# Mutations in a minibinder against a Pedobacter LuxR-type domain

A helical phenylalanine lay at the center of the binding site on the target, an HTH luxR-type domain-containing protein from an unclassified Pedobacter. A 78-residue minibinder was mutated against this site. Structures and binding outcomes were all computed, and nothing was tested experimentally.

Target sequence: MIYKSKFPLLIFKFNVQEILVLNLISEGLTNQQIGDKIFKSRRTIDGVRVMLLSKSGTKNTAALIAFGFRSGILV

Starting binder sequence: SPEGMTKKEKKAVISRMIDELLEGVALKLLSEAQQQRRFQRIFQASLIFGVDFALSDAELEEKSRKYGAMAEAHAAAQ

Computed backbone of the complex, before any changes:
């Protein structure tokens, strides 16, 4: 049988830090600026961005942001 | 207030909020806008509690089976 909706479950593949960083990426902040804002190193933010791309199945920042809005993670 | 809550209690609140969202979806009780608002509430609660809401692959699969079965039963009853 086909499960009706996977939309709400997809969101829960992402942790709080990933969603927070995705929101800041969508606001146009650089990795350095994001790190400064959430008190993490740029290297940490680089790693979170890689994980976001991997978990979302997107290849670049523009596609990642589009995924964020289509999935309902971003509003 | 979160000051009197254990980490276990905070996780249980988050888990309950997730289950309520998935049930609402399965029973077709929530619009897309309501689903987004419910998620935003879960996200905000997780920030305040300092507790994550991410589900493991096993947890995702279990919830998919549970609420998928609920949705199928609901549809059959219509």
């Amino acid at each position: 049988m086909i499960y009706k909706s996977k939309f709400p479950l997809l969101i829960f593949k992402f942790n709080v830090q990933e969603i927070l960083v995705l929101n800041l990426i969508s606001e146009g902040l650089t990795n350095q600026q994001i790190g400064d804002k959430i008190f993490k190193s740029r290297r940490t933010i680089d790693g979170v961005r890689v994980m976001l791309l991997s978990k979302s199945g997107t290849k670049n920042t523009a596609a990642l942001i589009a995924f964020g809005f289509r999935s309902g993670i971003l509003v | 207030s979160p000051e009197g809550m254990t980490k276990k209690e905070k996780k249980a609140v988050i888990s309950r909020m997730i289950d309520e969202l998935l049930e609402g979806v399965a029973l077709k009780l929530l619009s897309e806008a309501q689903q987004q608002r419910r998620f935003q509430r879960i996200f905000q609660a997780s920030l305040i509690f300092g507790v994550d809401f991410a589900l493991s692959d096993a947890e995702l699969e279990e919830k998919s089976r549970k609420y998928g079965a609920m949705a199928e039963a609901h549809a059959a009853a219509q």

In the starting complex, that phenylalanine, target F12, was surrounded by binder I18, L21, F39, I42, F53, L55 and L60. The binder's first helix also covered target P8 and L9, its second reached target V16, I19 and L20, and the following loop hydrogen-bonded to the target backbone. Each variant was built on the best design so far, termed the reference, and compared with it. All mutations were in the binder.

## L21P and F53Y

Binder L21, in the first helix, packed against target P8 and F12, while the loop residue F53 contacted target F12, N15, V16 and I19. With L21P and F53Y in place, the binder was predicted to fall far short of the reference. No reliable pose emerged. Proline may have disrupted the helix, or the tyrosine hydroxyl may have fitted poorly in nonpolar surroundings, but the effects could not be separated.

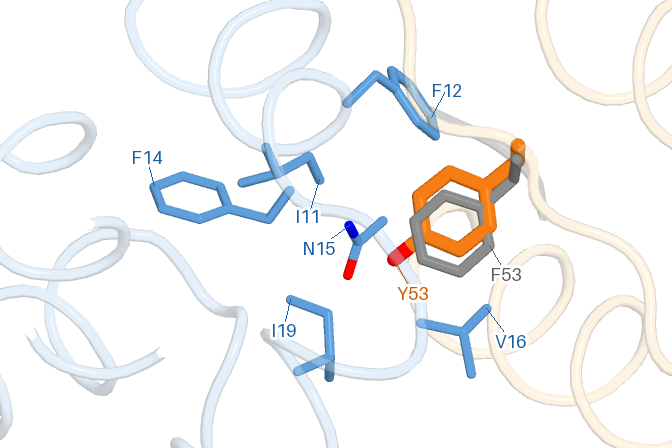
F53Y near target F12, N15, V16 and I19, with the old side chain in gray, the new one in orange and target residues in blue. Throughout, dashed lines are the polar contacts of just the one model drawn; the description keeps to bonds found in a majority of the models.

## G68N and E72N

Neither G68 nor E72, in the binder's third helix, had a persistent target contact. G68N and E72N together made no appreciable difference to predicted binding. N68 reached target F7, N72 stayed unengaged, and binder Q36 gained a hydrogen bond to the backbone of target G72. These peripheral contacts apparently added little, and the pair was not retained.

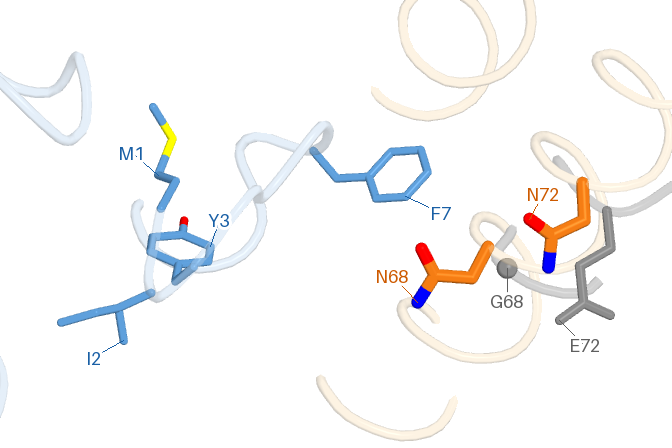
G68N and E72N with target M1, I2, Y3 and F7.

## A54Q

A54, in the binder loop, rested against target N15. When placed in the reference, A54Q shifted predicted binding favorably. The glutamine kept that contact, added packing on target F14 and hydrogen-bonded to the backbone of target K13. Its longer, polar side chain probably suited a spot where exposed backbone lay beyond alanine's reach. This variant became the reference.

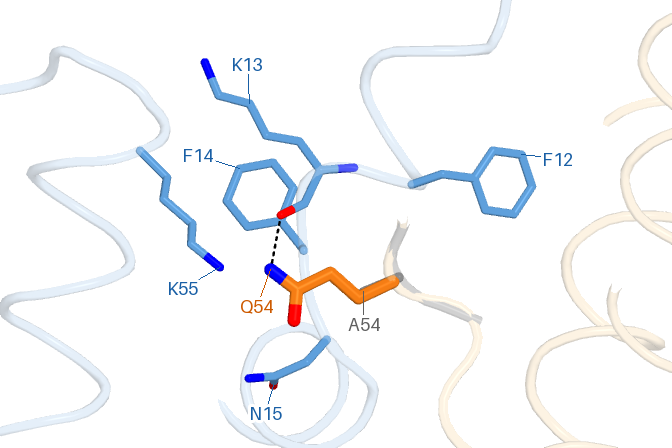
A54Q beside target K13, F14 and N15.

## F43L

F43, in the binder's second helix, lay against target V16, I19 and L20. Relative to the reference, F43L strengthened the modelled association. Leucine contacted target V16 and L20 but no longer I19, while binder L21 regained its packing on target P8. A smaller hydrophobic side chain may have let the helices seat more comfortably. F43L was carried forward.

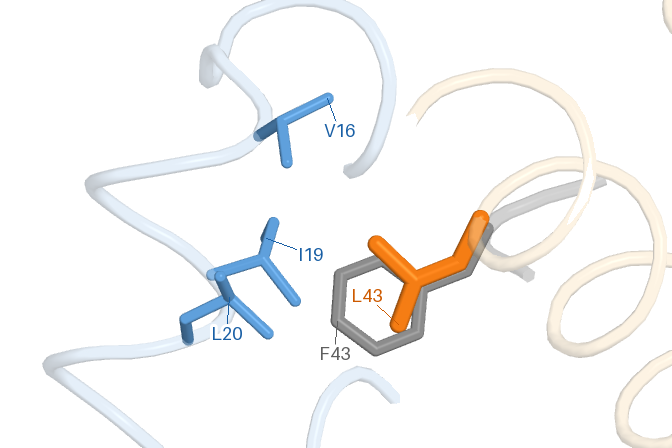
F43L facing target V16, I19 and L20.

## L22V and D52N

Binder L22 covered target P8 and L9, and binder D52 packed on target N15 and V16 while hydrogen-bonding to the V16 backbone. Together, L22V and D52N lowered predicted affinity. V22 lost target P8, and N52 kept the hydrogen bond but lost its packing on V16, although binder K63 gained contact with target L9. Either the shorter hydrophobe or removal of the charge could have been responsible. Both mutations were discarded.

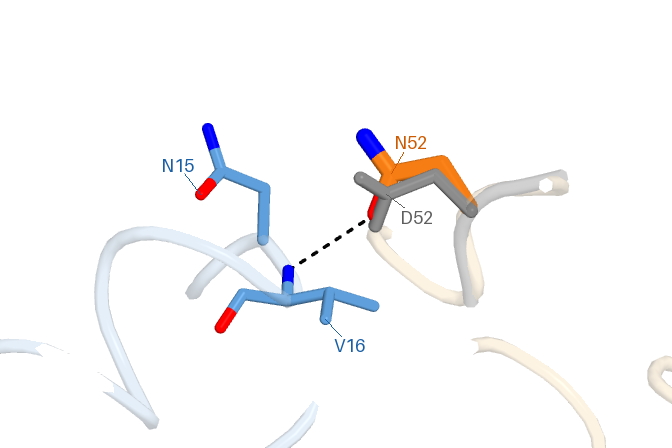
D52N beside target N15 and V16.

## I48L

I48, in the binder's second helix, made no lasting contact with the target. The binder with I48L was expected to bind about as avidly as the reference. Leucine also stayed off the interface, consistent with a neutral exchange of similar side chains, and the reference was kept.

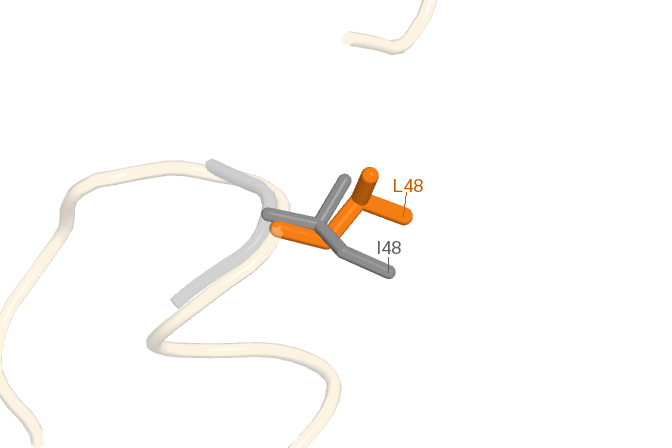
I48L, with no target residue close enough to be drawn.

## K28E

K28 sat in the loop after the binder's first helix, clear of the target. With K28E in place, the binder roughly matched the reference in predicted binding. Glutamate found no partner, and binder L21 lost its contact with target P8 without evident cost. The charge reversal was probably too remote to matter and was not adopted.

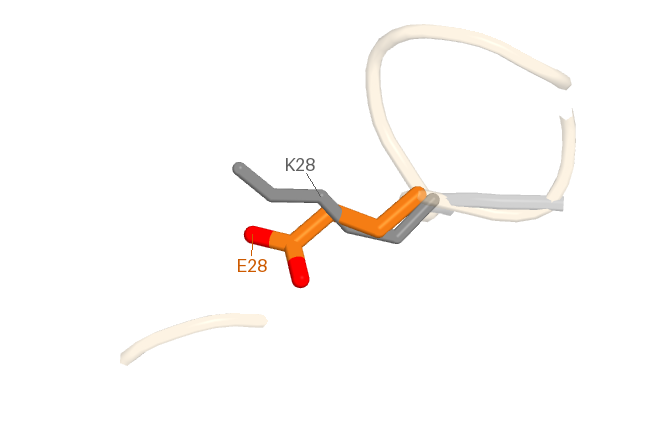
K28E, with no target residue near enough to be shown.

## V25A and F53P

Binder V25 touched target P8, and binder F53 spanned target F12, N15, V16 and I19. Combining V25A with F53P severely hurt predicted binding. A25 lost its contact, and P53 retained only target F12 and V16. Binder D52 lost packing on target V16, while binder L43 and Q54 gained packing on target I19 and K13, respectively. Proline, which lacks the ring's reach and constrains the backbone, was the likelier cause, though it was not tested alone. The pair was rejected.

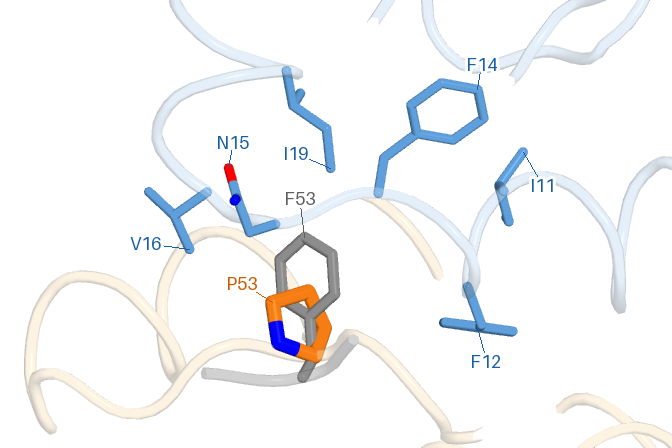
F53P with target F12, N15, V16 and I19.

## V25A and E32K

In the reference, V25 still touched target P8, and E32, in the binder's second helix, had no stable contact. Introducing V25A and E32K moved predicted binding in a favorable direction. A25 remained on target P8, K32 grazed target G72, and binder L43 no longer packed firmly on target V16. These changes did not explain the gain, and neither mutation could be credited individually. Both entered the reference. The result did suggest that F53P had driven the preceding loss.

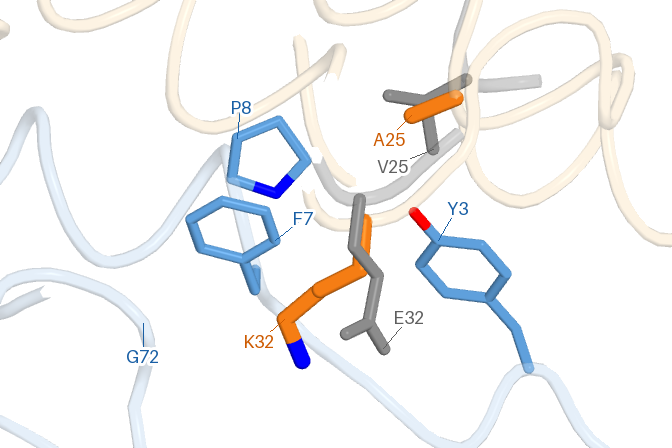
V25A and E32K near target F7, P8 and G72.

## I18T

I18, in the binder's first helix, packed against target F12. Relative to the reference, I18T left the computed association essentially unaltered. Threonine kept the contact, perhaps because it shares isoleucine's branched shape and retains a methyl group. It was not carried forward.

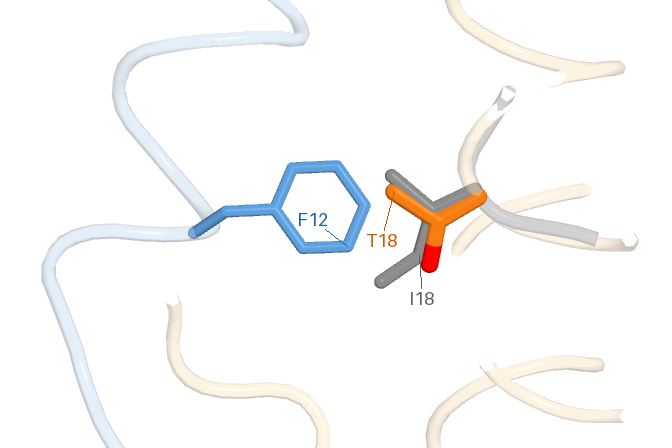
I18T beside target F12.

## L21I and Q36E

Binder L21 contacted target P8 and F12, and binder Q36, in the second helix, contacted target V75. L21I with Q36E weakened predicted affinity. I21 only brushed its former partners, while E36 packed on target F7 and V75. Looser packing at position 21 or a negative charge beside nonpolar residues could have accounted for the loss. The reference stood.

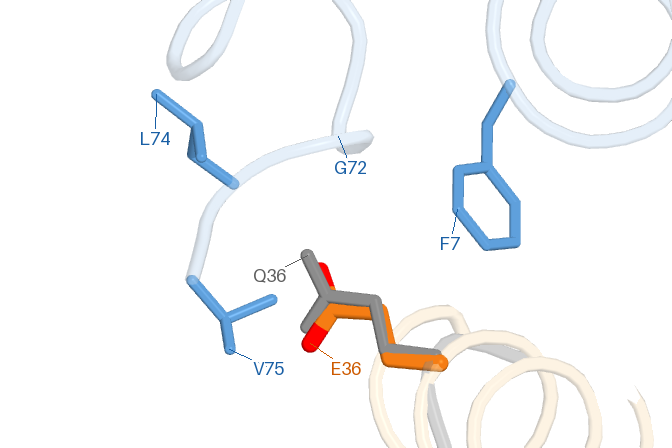
Q36E with target F7, G72, L74 and V75.

## L21I and Q35I

Binder L21 packed on target P8 and F12, whereas binder Q35 only skimmed target F7 and P8. The binder with L21I and Q35I was expected to bind about as tightly as the reference. I21 again made marginal contact, I35 packed on target F7, and binder L47 gained target L20. This pointed to Q36E as the liability in the preceding variant, unless the new packing here offset a cost of L21I. Neither mutation was kept.

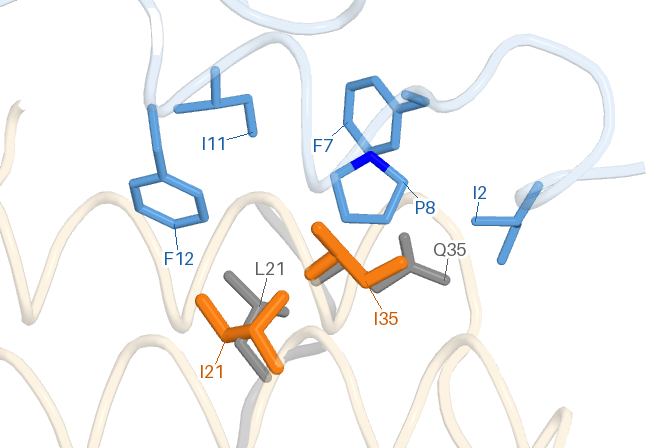
Q35I and L21I near target F7, P8, I11 and F12.

## F39Y

F39, in the binder's second helix, packed against target I11, F12 and I19. With F39Y in place, the binder underperformed the reference in the prediction. Tyrosine kept target I11 and F12 but exchanged I19 for I73. Its hydroxyl was probably difficult to accommodate in this hydrophobic patch, and phenylalanine was retained.

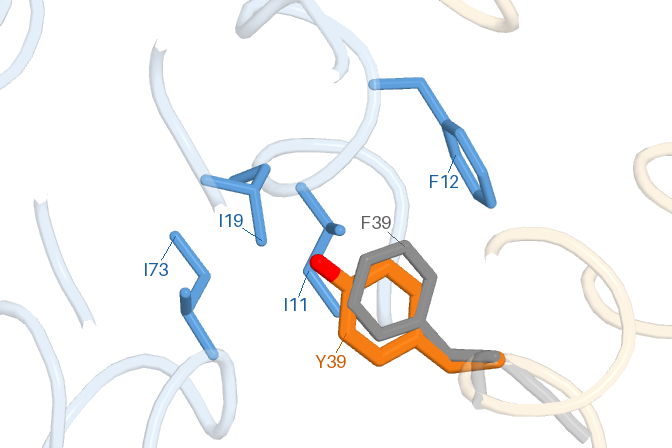
F39Y among target I11, F12, I19 and I73.

## F53K

The ring of binder F53 lay across target F12, N15, V16 and I19. F53K was detrimental to predicted binding. Lysine made only glancing contact with target N15, and the interface rearranged. Binder A25 left target P8, Q54 lost its hydrogen bond, and D52 traded packing on target V16 for a backbone-to-backbone hydrogen bond with it. Binder L43 settled onto target V16 and I19, but a charged, flexible chain apparently could not replace the ring. The mutation was dropped.

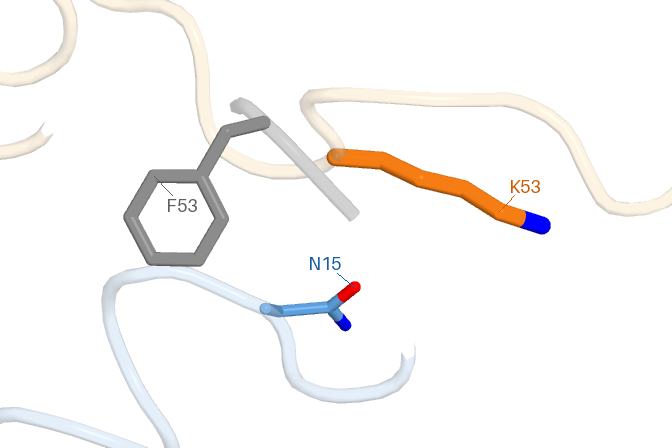
F53K near target N15, with the old binder superimposed on the new pose.

## Q54Y

Binder Q54 hydrogen-bonded to the backbone of target K13 and packed on target F14 and N15. When placed in the reference, Q54Y left predicted binding about where it was. Tyrosine lost the hydrogen bond but packed against target K13, F14 and N15, so broader surface contact may have compensated. Glutamine was kept.

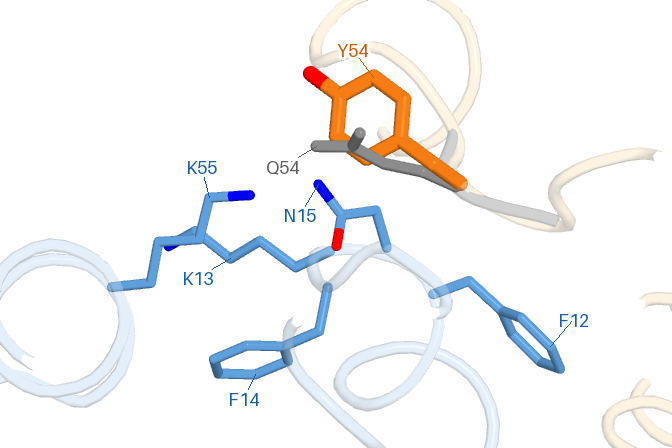
Q54Y beside target K13, F14 and N15.

## Q40E

Q40, in the binder's second helix, lightly touched target V75. Compared with the reference, Q40E did not noticeably alter the modelled association. Glutamate made no persistent contact. Elsewhere, binder D57 formed a salt bridge with target K13 and binder K63 reached target L9, without net benefit. Position 40 appeared peripheral, and the reference was unchanged.

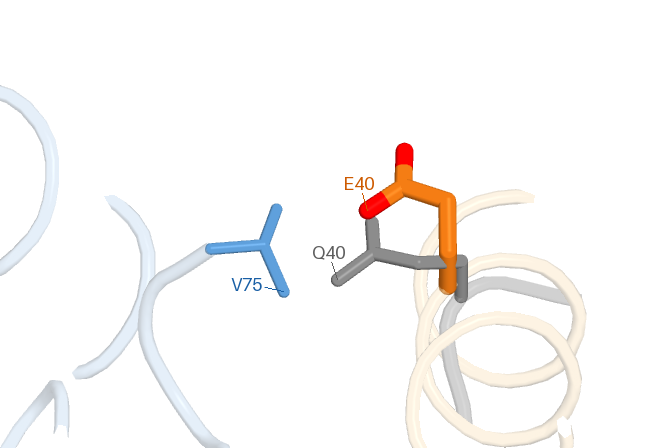
Q40E near target V75.

## L43Y and F53A

Binder L43 now only grazed target V16, I19 and L20, while binder F53 packed on target F12, N15, V16 and I19. L43Y with F53A sharply reduced predicted affinity, and the complex could not be modelled with confidence. Alanine removed the ring from a central position, while tyrosine added bulk where leucine had been favored over phenylalanine. Either or both may have contributed, and the pair was discarded.

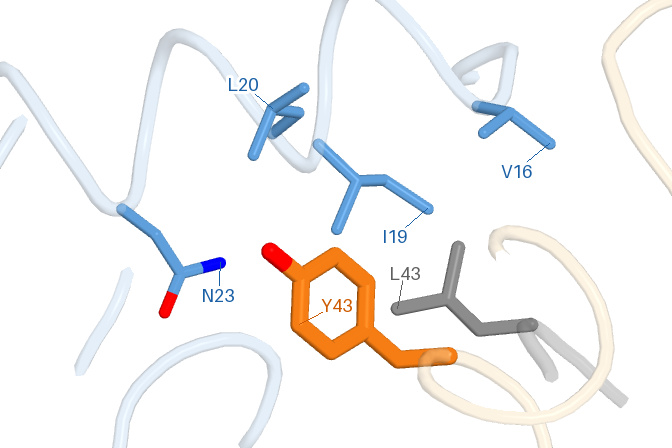
L43Y with target V16, I19, L20 and N23.

## L47S

L47, in the binder's second helix, packed on target V16. The binder with L47S was expected to bind far less avidly than the reference. Serine made no lasting contact, and renewed packing of binder L43 on target V16 did not compensate. The small polar side chain probably left this hydrophobic surface poorly covered and may also have destabilized the binder's helix. Leucine was retained.

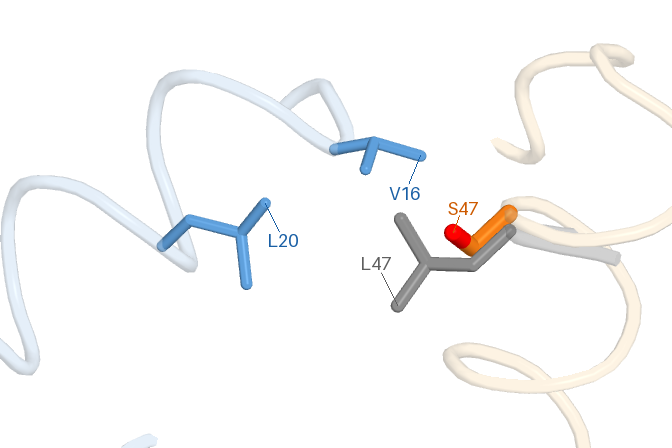
L47S facing target V16 and L20.

## F53I

Binder F53 again started in contact with target F12, N15, V16 and I19. With F53I in place, predicted binding fell below that of the reference. Isoleucine kept the hydrophobic partners but lost target N15. Hydrophobicity alone thus seemed insufficient, and the broad, flat ring probably filled the space better. The mutation was not adopted.

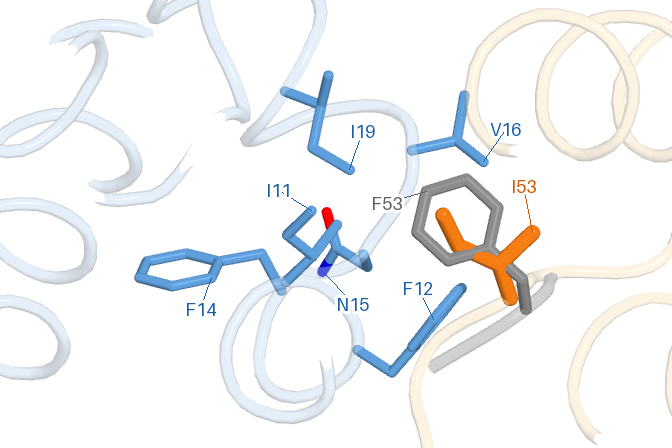
F53I with target F12, N15, V16 and I19.

## The final design

The best design carried V25A, E32K, F43L and A54Q. It had a confidently modelled interface and was predicted to bind far better than the starting design.

Final binder sequence: SPEGMTKKEKKAVISRMIDELLEGAALKLLSKAQQQRRFQRILQASLIFGVDFQLSDAELEEKSRKYGAMAEAHAAAQ

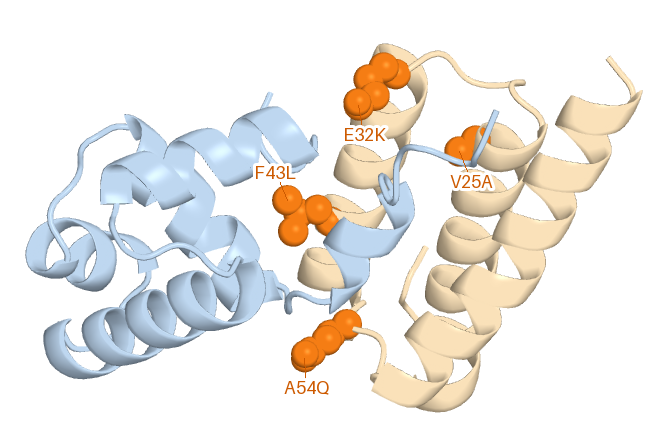
The final complex, with the target in pale blue, the binder in pale orange and side chains that differ from the start as orange spheres.

## What the target wants from a binder

The predictions favored nonpolar coverage of target F12 and the adjoining I11, V16 and I19. Phenylalanine was preferred at binder positions 39 and 53, and leucine at 47. Binder I18, L21, I42, L55 and L60 completed the enclosure of target F12, with threonine tolerated at 18, while L22 and A25 lay over target P8. At binder position 43, leucine was favored over phenylalanine.

In the binder loop, the favored arrangement had D52 and L55 hydrogen-bonding to the backbone of target V16 and F12, respectively. Position 54 did best with a side chain long enough to reach target K13 and F14, either glutamine or tyrosine. Alanine at 25 and lysine at 32 were favored as a pair, whereas the substitutions at binder positions 28, 40, 48, 68 and 72 made little difference.

The predictions argued against tyrosine at binder position 39, serine at 47 and every replacement tried for F53. With less certainty, because they were tested only in pairs, they also disfavored proline at 21, glutamate at 36, tyrosine at 43 and the combination of L22V with D52N.